The target was Type-4 uracil-DNA glycosylase.

Target sequence: MMKQIQMQKLMKEIQECKKCFLWKTRNIPLIGDGNIDANIMFIGEAPGYYEDLKGKAFVGNAGKIFDQLLEIAKLKRSQIYITNILKCHPPKNKDPTSDSIKHCIKYLFVQLKIVKPKIIVTLGKYATKELFLRVKIPFTKISDIHGSVFKIKSSYGMVKLIAMYHPSSACHNPFLLSILKEDMKKCF

Starting binder sequence: SLLRFMERENLTSEERELVIEIYRSTPEGRRVASEFYREQRRRGNRYITLDDFYQYMLREARRRRR

Every structure and binding outcome here came from a computed prediction, and none was measured.

The first mutant was S34R, in helix 3 of the binder, where serine had rested against target T140 and hydrogen-bonded to D144. It was predicted to bind worse than the starting design, which remained the parent. The arginine kept the T140 contact and formed a salt bridge with D144, but it also pressed against the like-charged target K141. Elsewhere, binder E21 paired with target K136, and binder R24 met target L133 and P138. Repulsion from K141, or the difficulty of fitting a long side chain into serine's place, may have outweighed these gains.

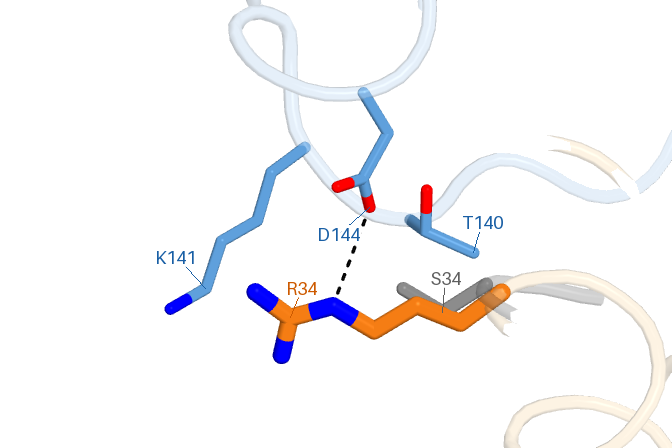
S34R beside target T140, K141 and D144, with the old side chain in gray, the new one in orange and the target's residues in blue. Only one of the repeated predictions is pictured each time, with dashes for its possible hydrogen bonds; the text counts only contacts that most of the models share.

Y37N changed a helix 3 tyrosine that lay against target T140, D144, I145 and F150 and hydrogen-bonded to the backbone of P138. The mutant was far less likely to bind, by the model, and was dropped. No reliable bound arrangement emerged, so the asparagine's contacts could not be read. A short polar side chain probably could neither cover the nonpolar surface of I145 and F150 nor reach the backbone as the tyrosine hydroxyl had.

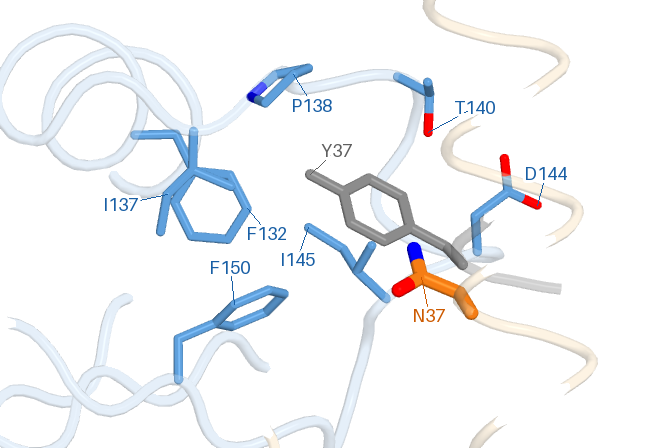
Y37N with target P138, T140, D144, I145 and F150.

R46D reversed a charge in the binder loop between helices 3 and 4. The arginine had leaned on target K186 and hydrogen-bonded to its backbone, while its own main chain paired with that of V149. This edit was predicted to impair binding and was not kept. Aspartate preserved the V149 pairing and stayed against K186, trading the backbone hydrogen bond for a salt bridge. Opposite charges did not guarantee a gain, perhaps because an exposed salt bridge repaid little of the cost of drawing a short carboxylate away from water.

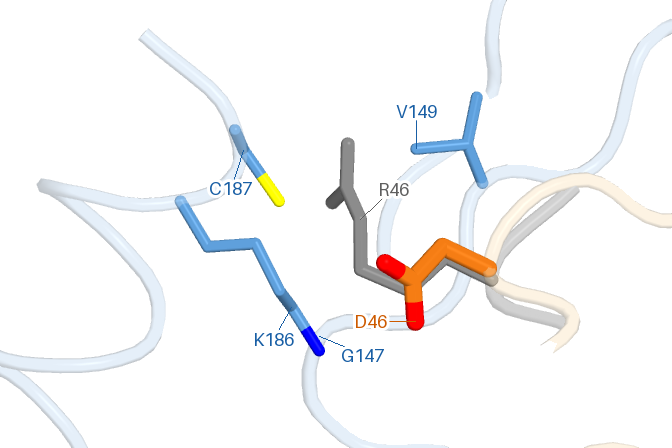
R46D near target G147, V149, K186 and C187.

In helix 4, L50V shortened a leucine that had been in contact with target I137 and I152. Predicted binding was about the same, and the parent stayed. Valine still touched I137 but no longer reached I152, which suggested that leucine's contact with I152 had been contributing little.

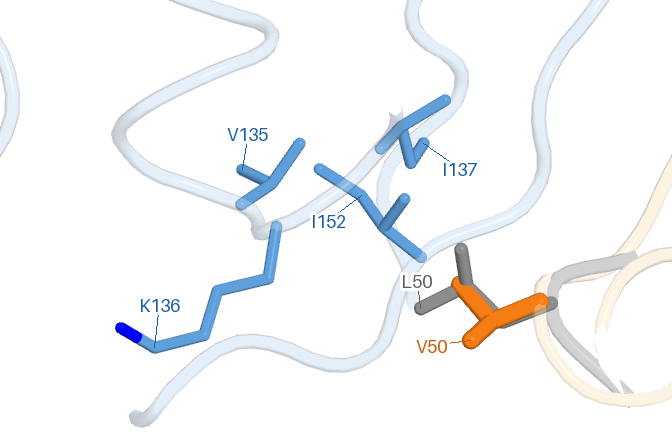
L50V with target V135, K136, I137 and I152.

R46M returned to the loop arginine, with its hold on target K186 and its main-chain pairing with V149. The model rated this mutant about as likely to bind as the parent, and it was not adopted. Methionine kept the pairing and lay along K186 and C187, without the hydrogen bond to the K186 backbone. Neither that bond nor the positive charge therefore seemed essential. Read alongside R46D, the result pointed to the value of a long side chain with enough nonpolar surface to rest on the target.

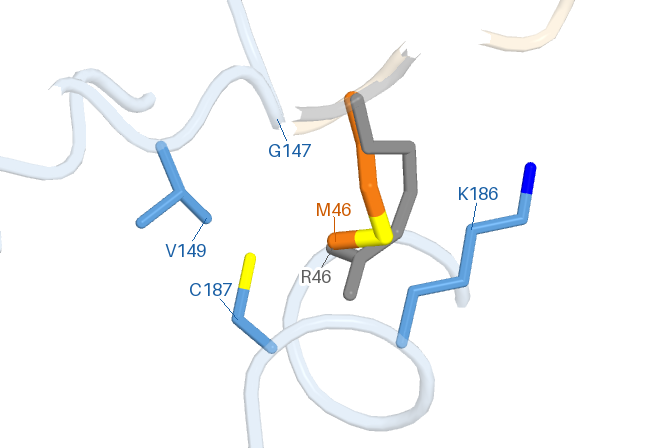
R46M near target G147, V149, K186 and C187.

E35R swapped the charge of a helix 3 glutamate that had no consistent contact with the target. The edit left predicted binding essentially unchanged and was set aside. Arginine found no lasting partner either. Although it sat right next to interface residue S34, this position probably faced solvent, where either charge could be accommodated.

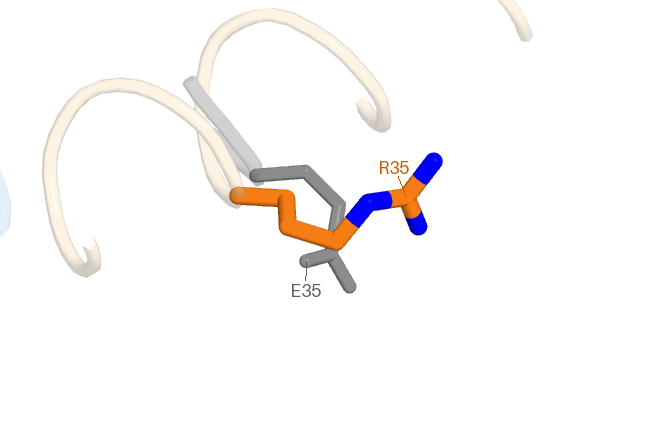
E35R, with no target residue near enough to be drawn.

R41W replaced an arginine farther along helix 3 that had rested on target H146 and hydrogen-bonded to the backbones of D144 and H146. The mutant was expected to be a weaker binder, so the parent was retained. Tryptophan still lay against H146, but the hydrogen bonds were gone. Arginine's flexible chain and guanidinium group are well suited to reaching backbone carbonyls, and a rigid ring apparently could not compensate through packing alone.

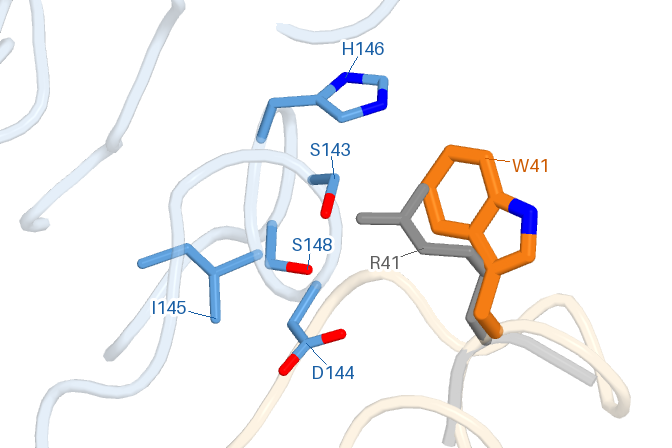
R41W beside target D144, I145 and H146.

Y37M put methionine in place of the tyrosine that spanned target T140, D144, I145 and F150 and bonded to the P138 backbone. The model predicted worse binding, and the edit was discarded. Methionine held on to D144, I145 and F150 but lost T140 and the hydrogen bond. The decline was milder than with asparagine, consistent with nonpolar bulk doing part of tyrosine's job while the ring and hydroxyl supplied the rest.

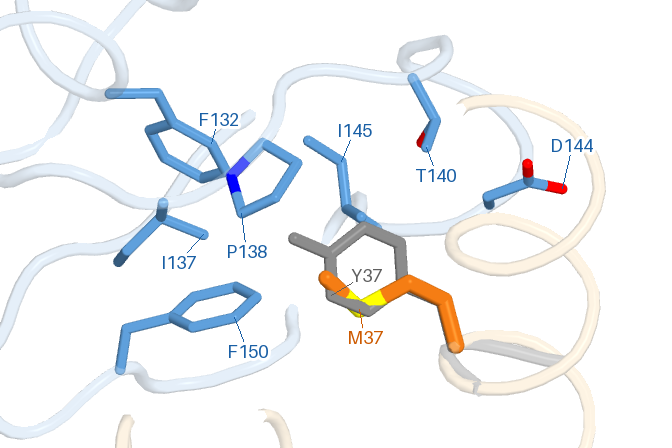
Y37M with target P138, T140, D144, I145 and F150.

R41S cut back the arginine that touched target H146 and bonded to the main chain at D144 and H146. It was predicted to impair binding and was not carried forward. Serine made no persistent contact with the target. Tryptophan had offered size and serine a polar group, yet both lost the backbone hydrogen bonds, so the position seemed to need length and a well-placed donor together.

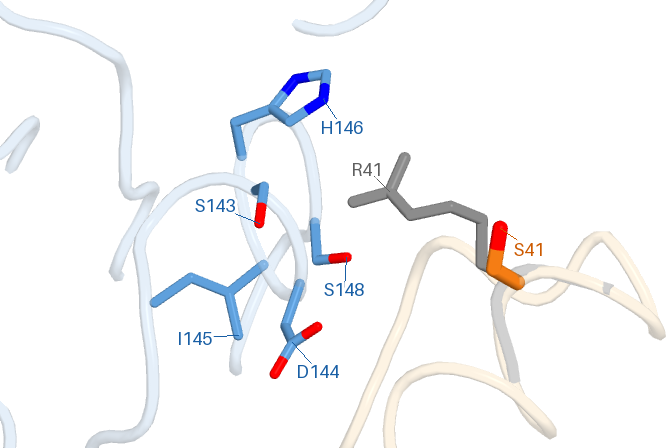
R41S beside target D144, I145 and H146.

L50H introduced histidine where leucine had sat against target I137 and I152. This mutant was expected to be a stronger binder, and it became the parent. The ring kept contact with both isoleucines and added a hydrogen bond to the backbone of target V135. Histidine probably suited the site because its flat face could cover nonpolar side chains while a ring nitrogen satisfied a nearby backbone group, something neither leucine nor valine could offer.

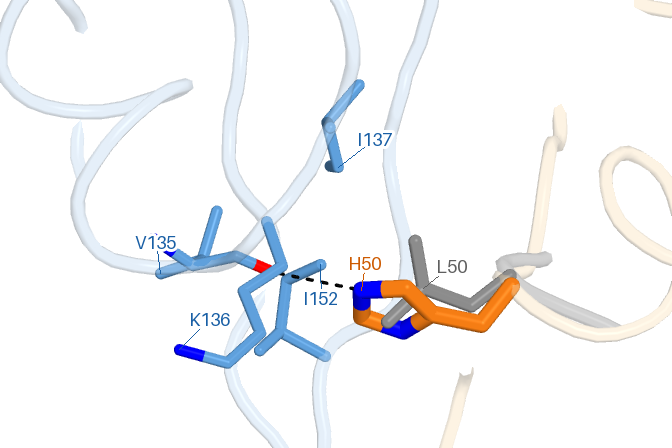
L50H with target V135, K136, I137 and I152.

On the L50H parent, Y47M altered a loop tyrosine that had lain across target V149 and K151. The mutant was predicted to bind about equally well and was not taken up. Methionine kept those contacts and also reached target K160. Next door, binder R46 lost its hydrogen bond to the K186 backbone and sat close to that lysine's positive charge. The small gains and losses may have balanced, and an aromatic ring did not appear necessary at position 47.

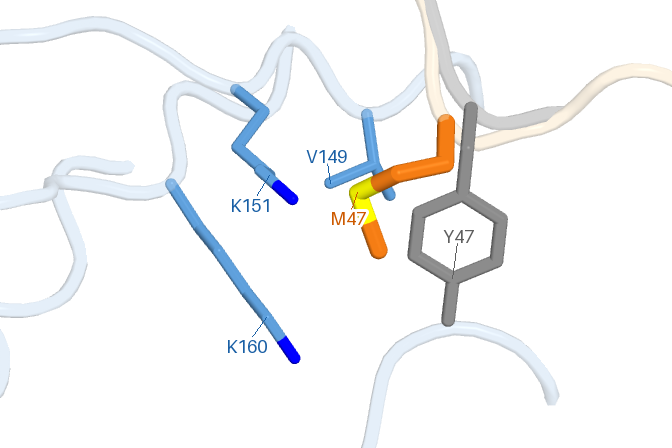
Y47M against target V149, K151 and K160.

I48L changed the next loop residue, whose side chain touched target F150 and whose main chain hydrogen-bonded to those of V149 and K151. Predicted binding hardly moved, and the parent kept its isoleucine. Leucine reproduced all of these contacts. This strand-like pairing was made by backbone atoms, which likely explained why a similarly sized hydrophobic side chain served equally well.

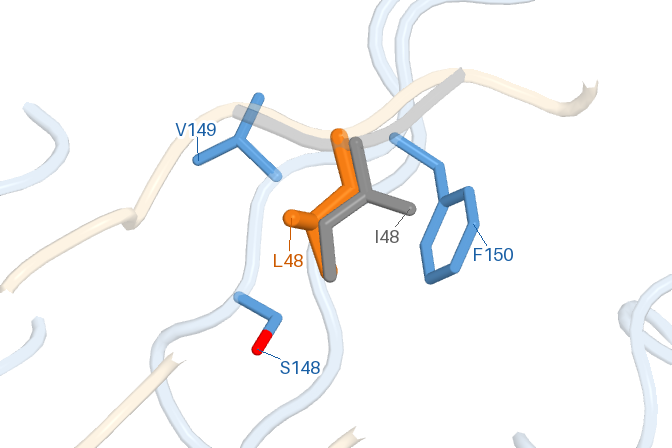
I48L beside target S148, V149 and F150.

Y37K placed lysine at the tyrosine that bonded to the target's P138 backbone and covered T140, D144, I145 and F150. The mutant was expected to be a much weaker binder and was rejected. The model could not place it on the target with any confidence. Lysine is about as long as methionine, but it would have brought a charge toward I145 and F150, and the nearby D144 apparently offered no rescue. Across the substitutions at this position, the nonpolar one cost least and none matched tyrosine.

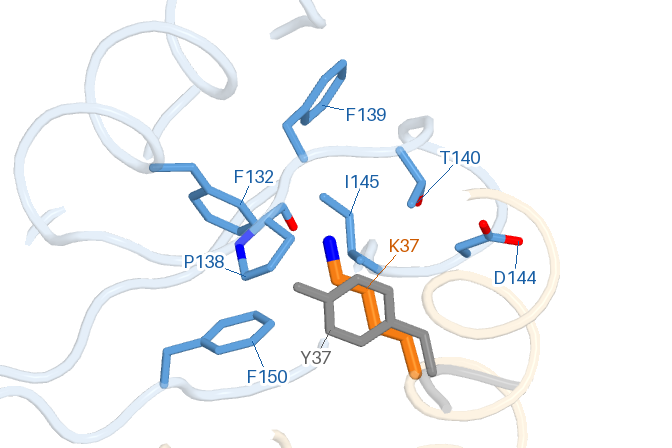
Y37K laid onto the parent's pose, with target P138, T140, D144, I145 and F150.

H50I exchanged the histidine that bonded to the backbone of target V135 and contacted I137 and I152. By the model, the mutant was less likely to bind, so H50 stayed. Isoleucine touched only I137, and binder Y23 also came away from target P138. Since valine had earlier given up I152 with little predicted effect, the missing V135 hydrogen bond was the likelier cause. Hydrophobicity alone did not seem to be enough for the best fit here.

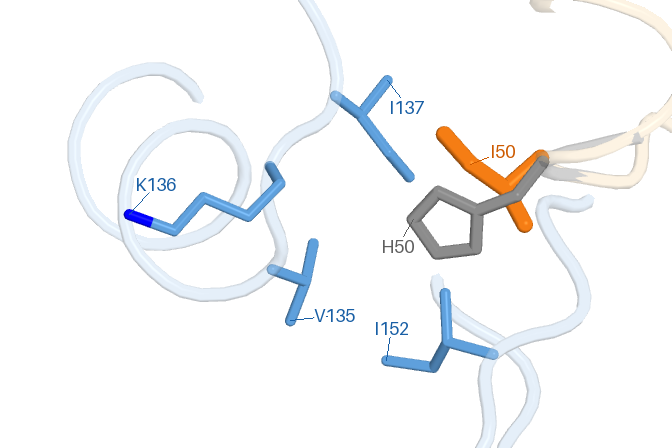
H50I with target V135, K136, I137 and I152.

G29K added a side chain early in helix 3, where glycine had made no sustained contact with the target. The edit was predicted to improve binding, and the L50H+G29K design became the parent. Lysine settled against target P138, and its surroundings shifted. Binder R30 gained hydrogen bonds to the backbones of target F139 and T140, and binder A33 regained the P138 contact it had in the starting design, while binder Y23 stopped packing on K136 and P138. The hydrocarbon part of lysine probably suited the proline ring, and replacing glycine may also have steadied the helix. These effects could not be separated.

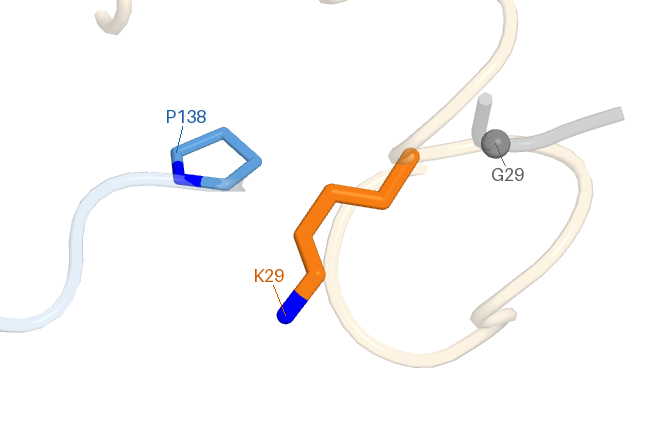
G29K next to target P138.

R30E, made on this new parent, reversed the charge of the arginine that bonded to the main chain of target F139 and T140. The mutant was about as likely to bind, by the model, and R30 was left in place. Glutamate only grazed those residues. The arginine's hydrogen bonds thus appeared dispensable, which made them an unlikely explanation for the gain from G29K.

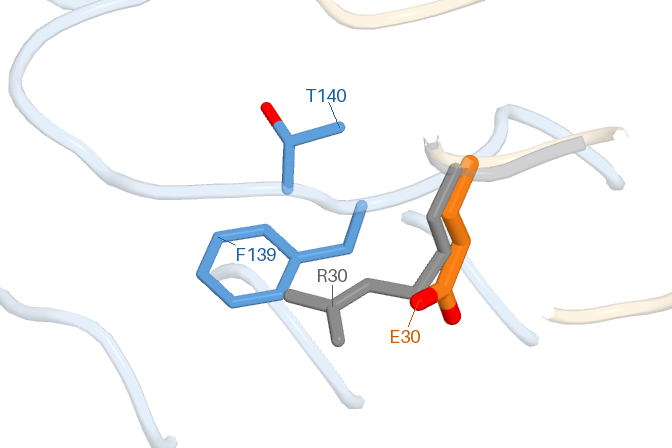
R30E near target F139 and T140.

A33G removed the methyl group with which this helix 3 alanine had touched target P138. Binding was predicted to be worse, and the alanine was kept. Glycine made only glancing contact with P138 and T140. Binder Y37 now packed on P138 and binder R46 bonded to the backbone of target G147, while binder R41 stopped resting on H146. The edit probably left a small gap over the proline and made the helix more flexible, costs that the rearranged contacts did not appear to cover.

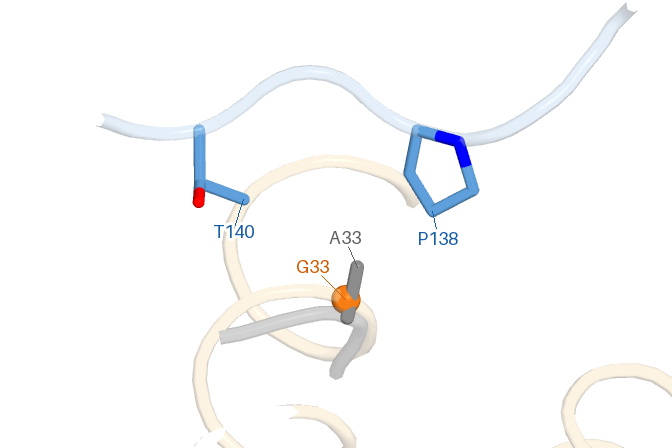
A33G beside target P138 and T140.

The best design overall was G29K+L50H. It was predicted to bind far better than the starting design, and the model was confident in its interface.

Final binder sequence: SLLRFMERENLTSEERELVIEIYRSTPEKRRVASEFYREQRRRGNRYITHDDFYQYMLREARRRRR

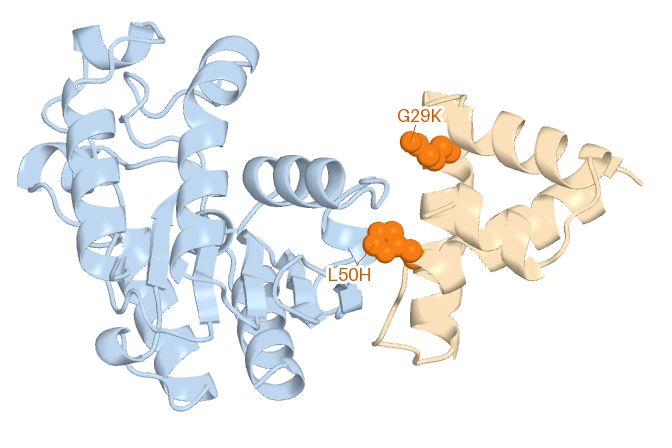
The whole final complex, with the target in pale blue, the binder in pale orange and the side chains changed by G29K+L50H as orange spheres.

The predictions favored a binder that covered the target's nonpolar patches while hydrogen-bonding to the exposed backbone beside them. In helix 3, this meant tyrosine at position 37, packed on target I145 and F150 and bonded to the P138 backbone, and arginine at 41, reaching the main chain at H146. Target P138 was best covered with lysine at binder position 29 and alanine at 33, alongside F53, which was never varied. Binder position 34 favored a small serine against target T140 and D144, and the untested R38 also paired with D144. In helix 4, position 50 favored histidine, which combined packing on target I137 and I152 with a bond to the V135 backbone.

The binder's loop paired its main chain with target V149 and K151 and allowed more choice of side chain: arginine or methionine at 46, tyrosine or methionine at 47, and isoleucine or leucine at 48. Positions 30 and 35 accepted either charge. The predictions argued most strongly against a short polar or a charged residue at 37. They also disfavored tryptophan or serine at 41, glycine at 29 or 33, and an aliphatic residue in place of H50, as well as arginine at 34 and aspartate at 46, even though each of those formed a new salt bridge.